# A helical minibinder against an HK97 gp10 family phage protein

The binder covers a face of β-strands and adjoining loops on an HK97 gp10 family phage protein from Bacillales. Glycines leave parts of this surface flat, hydrophobic side chains form a patch beside them, and charged residues are scattered around both.

Target: MKFQQSDFTDELKEKIIDTELALKKHVEKLVNENRSVFANKNLILDAGFDKGGSGNPFMPGYGSSVSIGIADENDELIDFHIMKIWECQRIFLGLPVSKKFPGSKVVGEFLDETYEEVKEEFKEYIDEFLMG

Starting binder, 93 residues: SKLVFVDLLKLMLKEAVKNPKEAYEEYLKNKEAIGKVVMKNFKDDLEGMDKFADILGVIVRVMNEPDPREKLVKTWHANYLIMEFKKYLKENQ

Modelled complex:
Amino acid sequence: MKFQQSDFTDELKEKIIDTELALKKHVEKLVNENRSVFANKNLILDAGFDKGGSGNPFMPGYGSSVSIGIADENDELIDFHIMKIWECQRIFLGLPVSKKFPGSKVVGEFLDETYEEVKEEFKEYIDEFLMG
Amino acid sequence: SKLVFVDLLKLMLKEAVKNPKEAYEEYLKNKEAIGKVVMKNFKDDLEGMDKFADILGVIVRVMNEPDPREKLVKTWHANYLIMEFKKYLKENQ
């Protein structure tokens, strides 16, 4: 879901931060519930949350994501599933730019999926990997 | 070719895991030079430039992550993005 700078309210910021926290907790919970099953297969299962840019979601360059990764006994990545939560970019003529050009604008993109859809997607990722 | 930038990112990630403090000091020393080389080689591909910058950001966060578990998952994230970047470059050459 896309947002323009005029939509950058305190309510939206709070929703972004709450979503980041809730999804981080969810993937950590899923990993904790399934870590031993993966360990029995000599696999490492873990969850990640990554936040780049400044601490302010409305600053260009900010991006947040949540992930689950699967690695072998040597910590070599086998598979990885990641979903972006929020990204704030500066756009000029439809292209991301790092500098504040006249006519550029700041836009945000929020995860389109509902919280429940994201929770199901990560659960399906784990379940499908274990069946294959 | 632009595929050399995949090798550069892989090397930086390896050093970020193995020698994080030294890797960060080298990054700071070479940050501007890396930027110039990337801008020169990706001037016709702003999406590729943006992808490189994103991956570099994750690698720098690996260098500075004090929690071993968070560092490992960030390392997986960087590896994933590097593999996707390689696919991107092969499709767009």

The binder meets this face with helices 3 and 4. Each variant is built on the best design so far, the incumbent, and compared with it. All structures and effects on binding are computed rather than measured.

## Helices 3 and 4 across the strands

If L46A, L72F and K74Q were made, binding would probably be severely compromised. In the starting binder, L46 rests on target L95, L72 rests on target D75, and K74 grazes target F49 and D50. The variant has no reliable placement on the target. Alanine may give up a hydrophobic contact and phenylalanine may crowd the loop, but their effects cannot be separated.

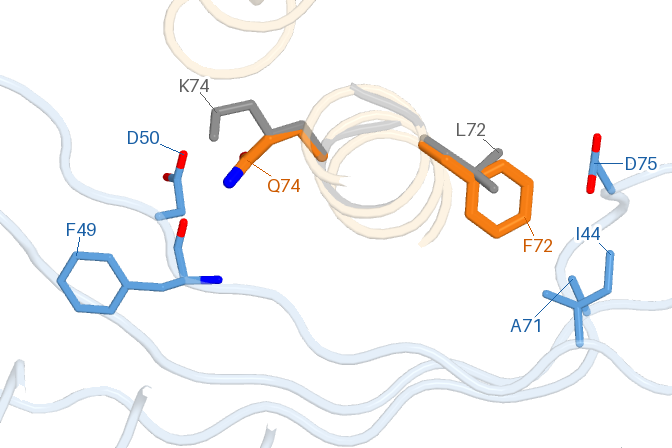
L72F and K74Q near target F49, D50 and D75, with old side chains gray, new ones orange and target residues blue. Here and below, any dashes link polar atoms that lie close in one sampled model; a bond that most other predictions lack is treated as absent in the text.

The V58Y, R61M, Y80F variant is predicted to be a far weaker binder than the incumbent. Binder R61 forms a salt bridge with target D50, V58 lies just within reach of that aspartate, and Y80 sits against target F80 and I82. Methionine cannot keep the charge pair, and tyrosine adds bulk beside it. Either could contribute, though no dependable complex emerges to show how.

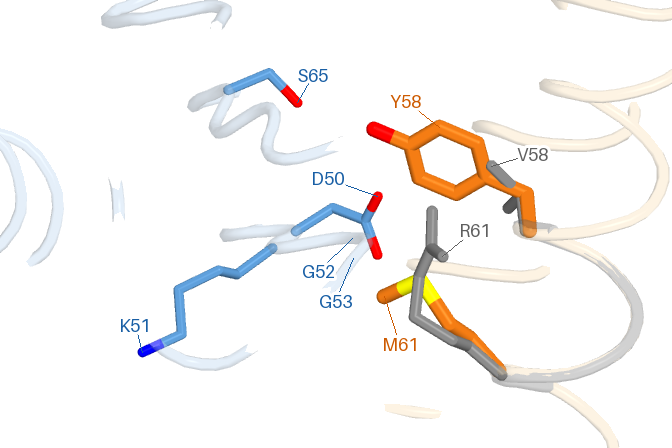
R61M and V58Y beside target D50, K51 and G52.

Consider D54E with R69K, which is predicted to improve binding. Binder D54 sits near the like charge of target E87, whereas the longer E54 reaches a salt bridge with target K84. Binder K69 gives up arginine's salt bridge with target D46, but escapes the repulsion of target R35 and hydrogen bonds to the backbone of target A47. Binder E70 also gains a hydrogen bond to the backbone of target F49. Better charge placement plausibly explains the gain, and both changes carry forward.

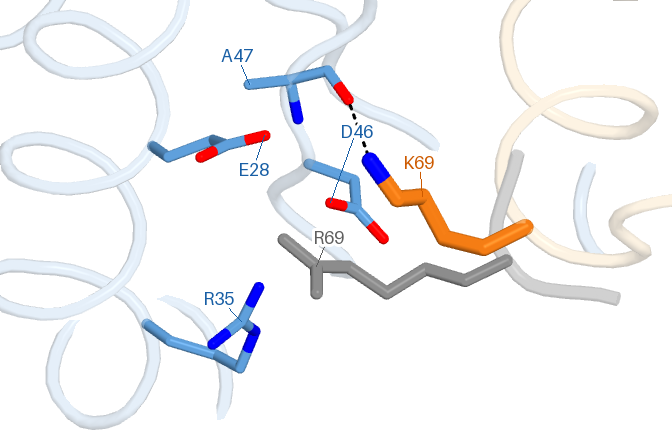
R69K among target E28, R35, D46 and A47.

## The hydrophobic patch and its neighbors

Given L11K and H77F, binding is expected to be greatly diminished. Binder H77 lies against target F80 and I82, so phenylalanine looks compatible, yet the variant finds no convincing binding position. Histidine's polar ring may matter. Alternatively, lysine may disturb the binder's fold at position 11, a helix 1 site with no lasting target contact.

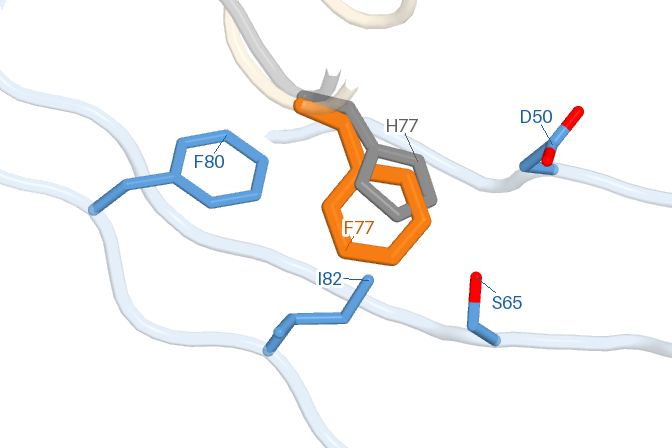
H77F with target D50, S65, F80 and I82.

If E54D, R61S and Y80A were made, binding would probably fall sharply. All three shorten side chains that touch the target: binder E54 pairs with target K84, R61 pairs with target D50, and Y80 leans on target F80. The resulting complex is too uncertain to read, but weakening both salt bridges while trimming a nonpolar contact is a plausible cause.

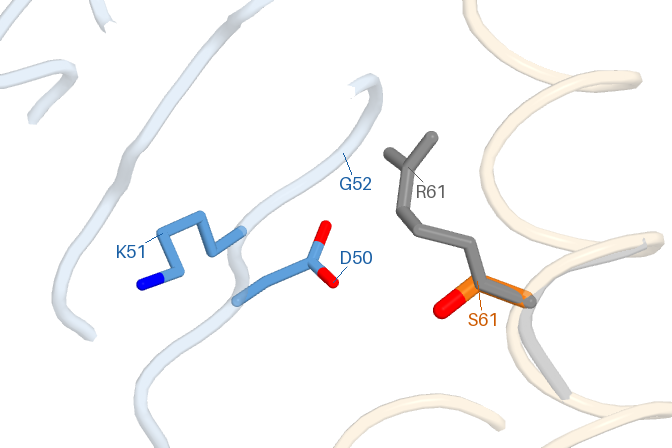
R61S next to target D50, K51 and G52.

The W76K, H77R variant is modelled as a much weaker binder than the incumbent. Binder W76 spreads over target I44, D46, G69, A71, L77 and F80, with H77 covering the adjacent part of the patch. Flexible, charged side chains are probably poor substitutes for rings on this largely nonpolar surface, and the variant has no well-defined docking.

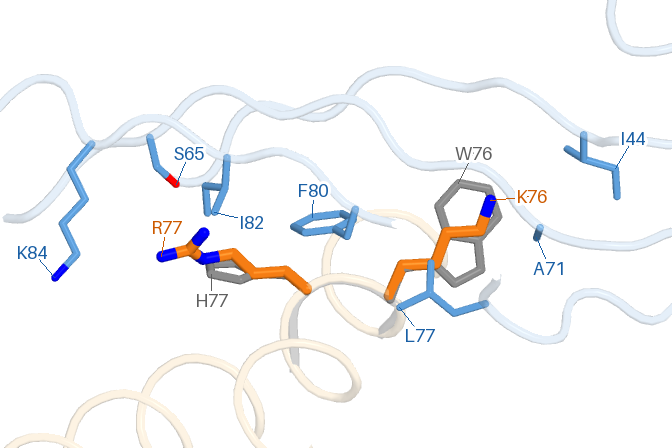
W76K and H77R over target I44, A71, L77, F80 and I82.

Consider K69R, W76K and E91R, which together are expected to worsen binding greatly. Binder position 69 returns to its starting arginine, and E91 has no consistent partner on the target. With no trustworthy complex to inspect, suspicion falls on the loss of the broad tryptophan contact, shared with the previous variant, although neither variant isolates it.

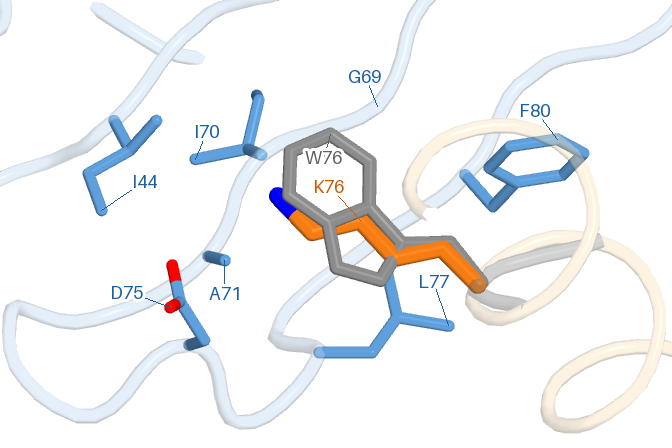
W76K facing target I44, G69, A71 and L77.

## The start of helix 4 and the charged rim

Given K69A, E70R and Y80F, the model expects much poorer binding. In the incumbent, K69 and E70 hydrogen bond to the target backbone at A47 and F49. Arginine at 70 might relieve repulsion from target E28, but its side chain cannot accept a hydrogen bond as glutamate does, and alanine's makes none. Binder position 80 also loses its hydroxyl. The variant's placement is unresolved, leaving the cause open.

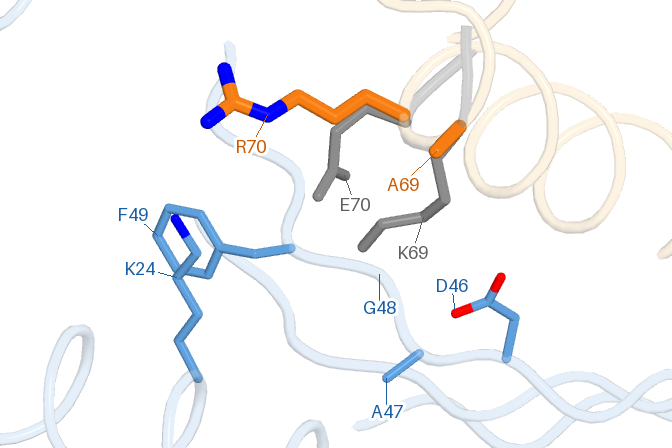
E70R and K69A near target K24, D46, A47 and F49.

If R61N, L72R and H77Y were made, binding would probably be compromised. Binder R72 gains a salt bridge and W76 a hydrogen bond, both with target D75, while Y77 keeps histidine's contacts with target F80 and I82. However, binder N61 no longer holds target D50 or G52, and E70 loses its backbone hydrogen bond. The losses appear to outweigh the new contacts at the loop.

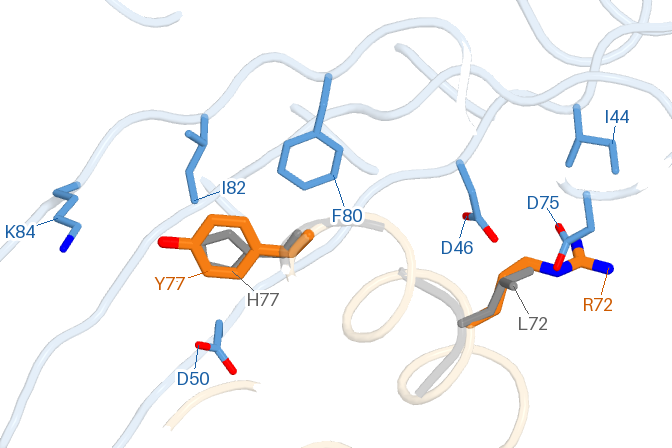
H77Y and L72R with target D75, F80 and I82.

The K69Y, E70A, Y80F variant is predicted to bind far more weakly than the incumbent. It again replaces both binder residues that bond to the target backbone at A47 and F49, and yields no credible complex. Removing the negative charge near target E28 does not rescue this combination. The recurring Y80F remains a possible contributor.

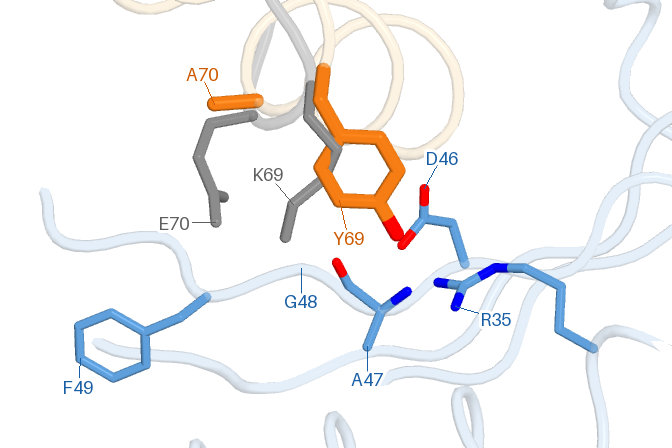
K69Y and E70A beside target R35, D46, A47 and F49.

Consider E54V with E70M, which is computed to worsen binding severely. Both binder glutamates become nonpolar, so neither the salt bridge to target K84 nor the side-chain hydrogen bond to target F49 can persist. The new contacts cannot be established, but the result suggests that at least one of these sites needs a polar side chain.

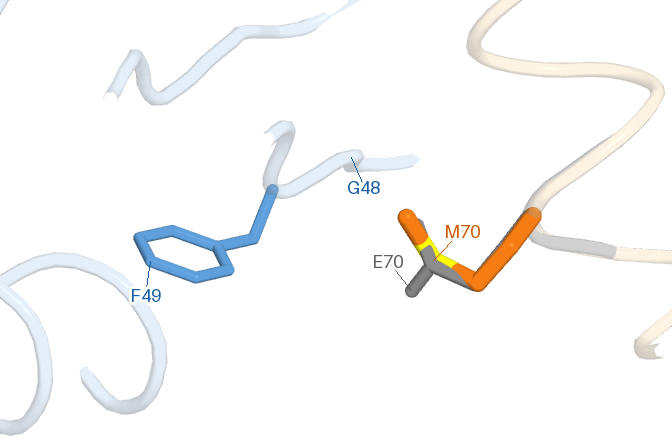
E70M alongside target G48 and F49.

## The middle of helix 4 and its surroundings

Given D50V, N79K and Y80V, the model expects improved binding. Binder N79 only brushes target L77, whereas K79 forms a salt bridge with target D75. Binder Y80 contacts just target F80, while the smaller V80 nestles among target S67, L77, F80 and I82. Binder position 50 loses its faint contact with target P96.

The whole binder also shifts. Its E70 leaves target E28 to pair with target K24, V58 meets target D50, and V73 meets target F49, while R61 and K69 lose some packing. Valine at 80 may let the helix seat more closely, though no change is tested alone. All three carry forward.

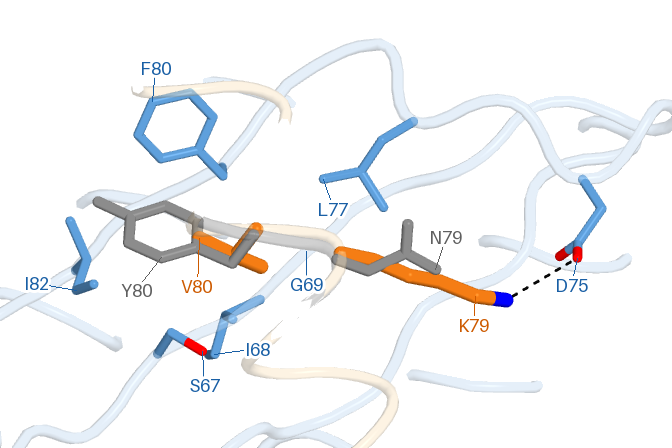
Y80V and N79K among target S67, D75, L77, F80 and I82.

If V50D and H77K were made, binding would probably be badly compromised. In the shifted incumbent, H77 is surrounded by target G48, F49, D50, S65, V66 and I82, and hydrogen bonds to target S65 and S67. Lysine is unlikely to reproduce that compact polar fit. The variant cannot be placed with confidence, but binder V50 has no stable target contact, making H77K the likelier cause.

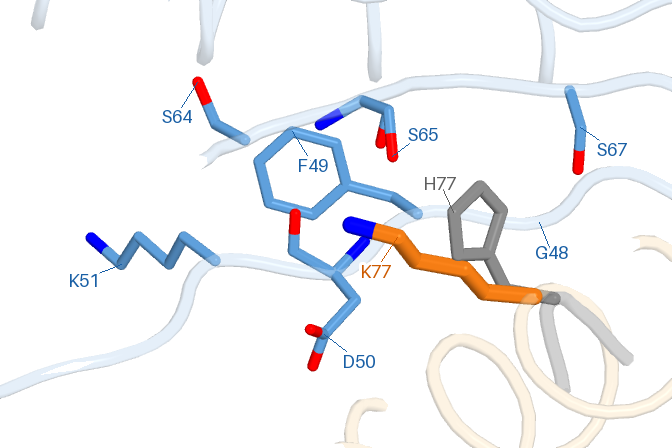
H77K near target G48, D50, S65 and S67.

The K74R, M83L variant is predicted to be a far weaker binder than the incumbent. Binder K74 now forms a salt bridge with target D50, and M83 lies along target L77, I78, D79 and F80. Both changes preserve chemical class, yet no clear binding mode survives. Shape may matter, since arginine has a broader tip and leucine branches where methionine bends, but the contacts do not settle it.

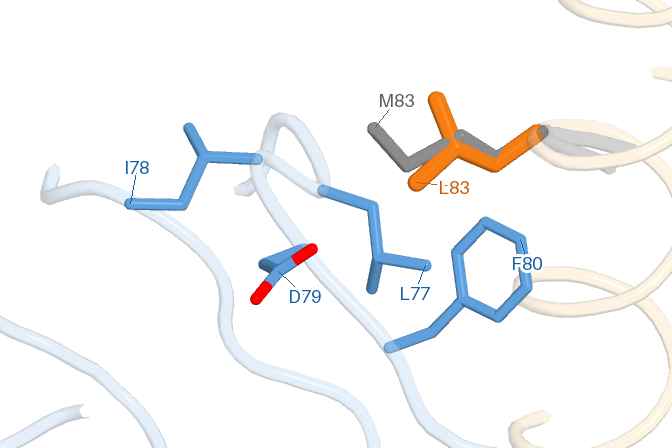
M83L against target L77, I78, D79 and F80.

Consider R61H with K79N, which is expected to weaken binding drastically. The incumbent's R61 and K79 pair with target D50 and D75, in separate parts of the site. Histidine is shorter and mostly neutral, and asparagine is uncharged. Losing both salt bridges could explain why the variant has no secure position on the target.

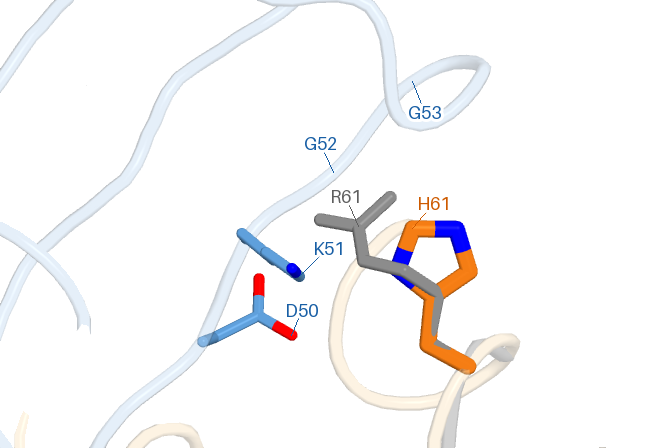
R61H by target D50, K51, G52 and G53.

Given H77N and E84D, predicted binding is greatly diminished. Asparagine can form hydrogen bonds, but may neither fill the space of binder H77 nor reach both target serines. Aspartate likewise shortens binder E84, which rests on target F80. The modelled complex is unreliable, so loss of reach is only an inference.

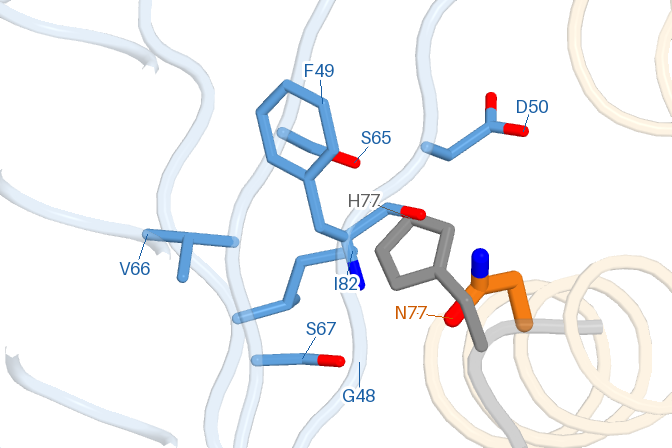
H77N among target F49, D50, S65, S67 and I82.

If K79R and E84Y were made, binding would probably be improved. Binder R79 keeps the salt bridge with target D75 and adds a hydrogen bond to its backbone. Binder Y84 still contacts target F80, now offering an aromatic ring in place of an acid. Either may outweigh the packing lost between binder K74 and target D50 and between binder W76 and target A71. Both changes are kept.

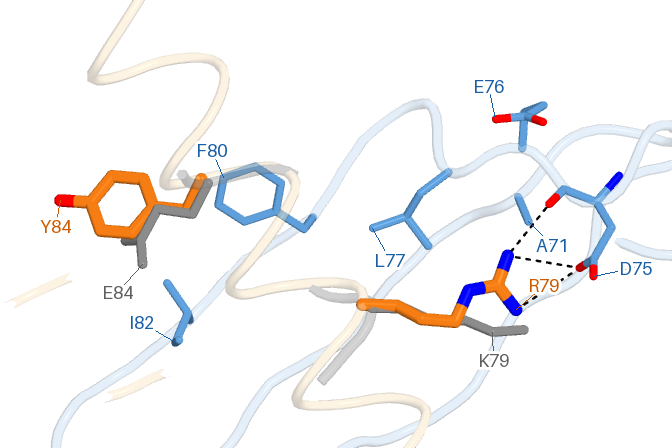
K79R and E84Y with target D75, L77 and F80.

## The whole interface

The best design carries D50V, D54E, R69K, N79R, Y80V and E84Y, and is predicted to bind far better than the starting binder.

Its sequence: SKLVFVDLLKLMLKEAVKNPKEAYEEYLKNKEAIGKVVMKNFKDDLEGMVKFAEILGVIVRVMNEPDPKEKLVKTWHARVLIMYFKKYLKENQ

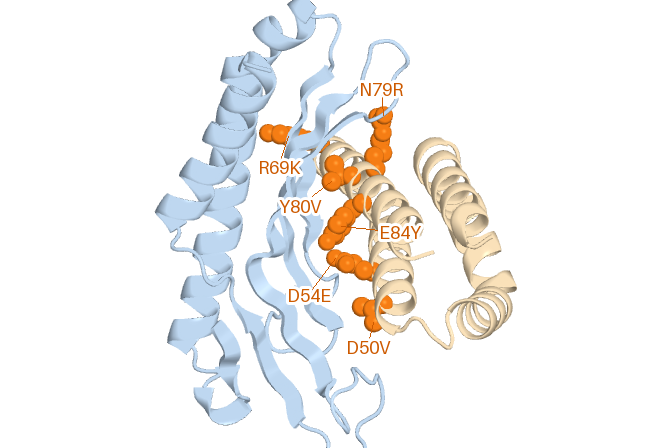
The final complex, with the target pale blue, the binder pale orange and side chains that differ from the start as orange spheres.

The predictions favor a helix laid closely across the target's strands. It needs a large aromatic at binder position 76, over target I44, G69 and L77, and histidine at 77 to bond with target S65 and S67. Compact valines suit binder positions 73 and 80, while methionine at 83 and tyrosine at 84 cover target F80.

Around that core, the favored design matches the target's charges with long side chains. Binder E54 and E70 pair with target K84 and K24, binder R61 and K74 share target D50, and binder R79 holds target D75.

The predictions argue against putting charged residues at binder positions 76 and 77, shortening or neutralizing the salt-bridge partners, and assuming that conservative swaps such as K74R with M83L are harmless. Because every variant combines changes, these preferences are firmer for groups of residues than for any single position.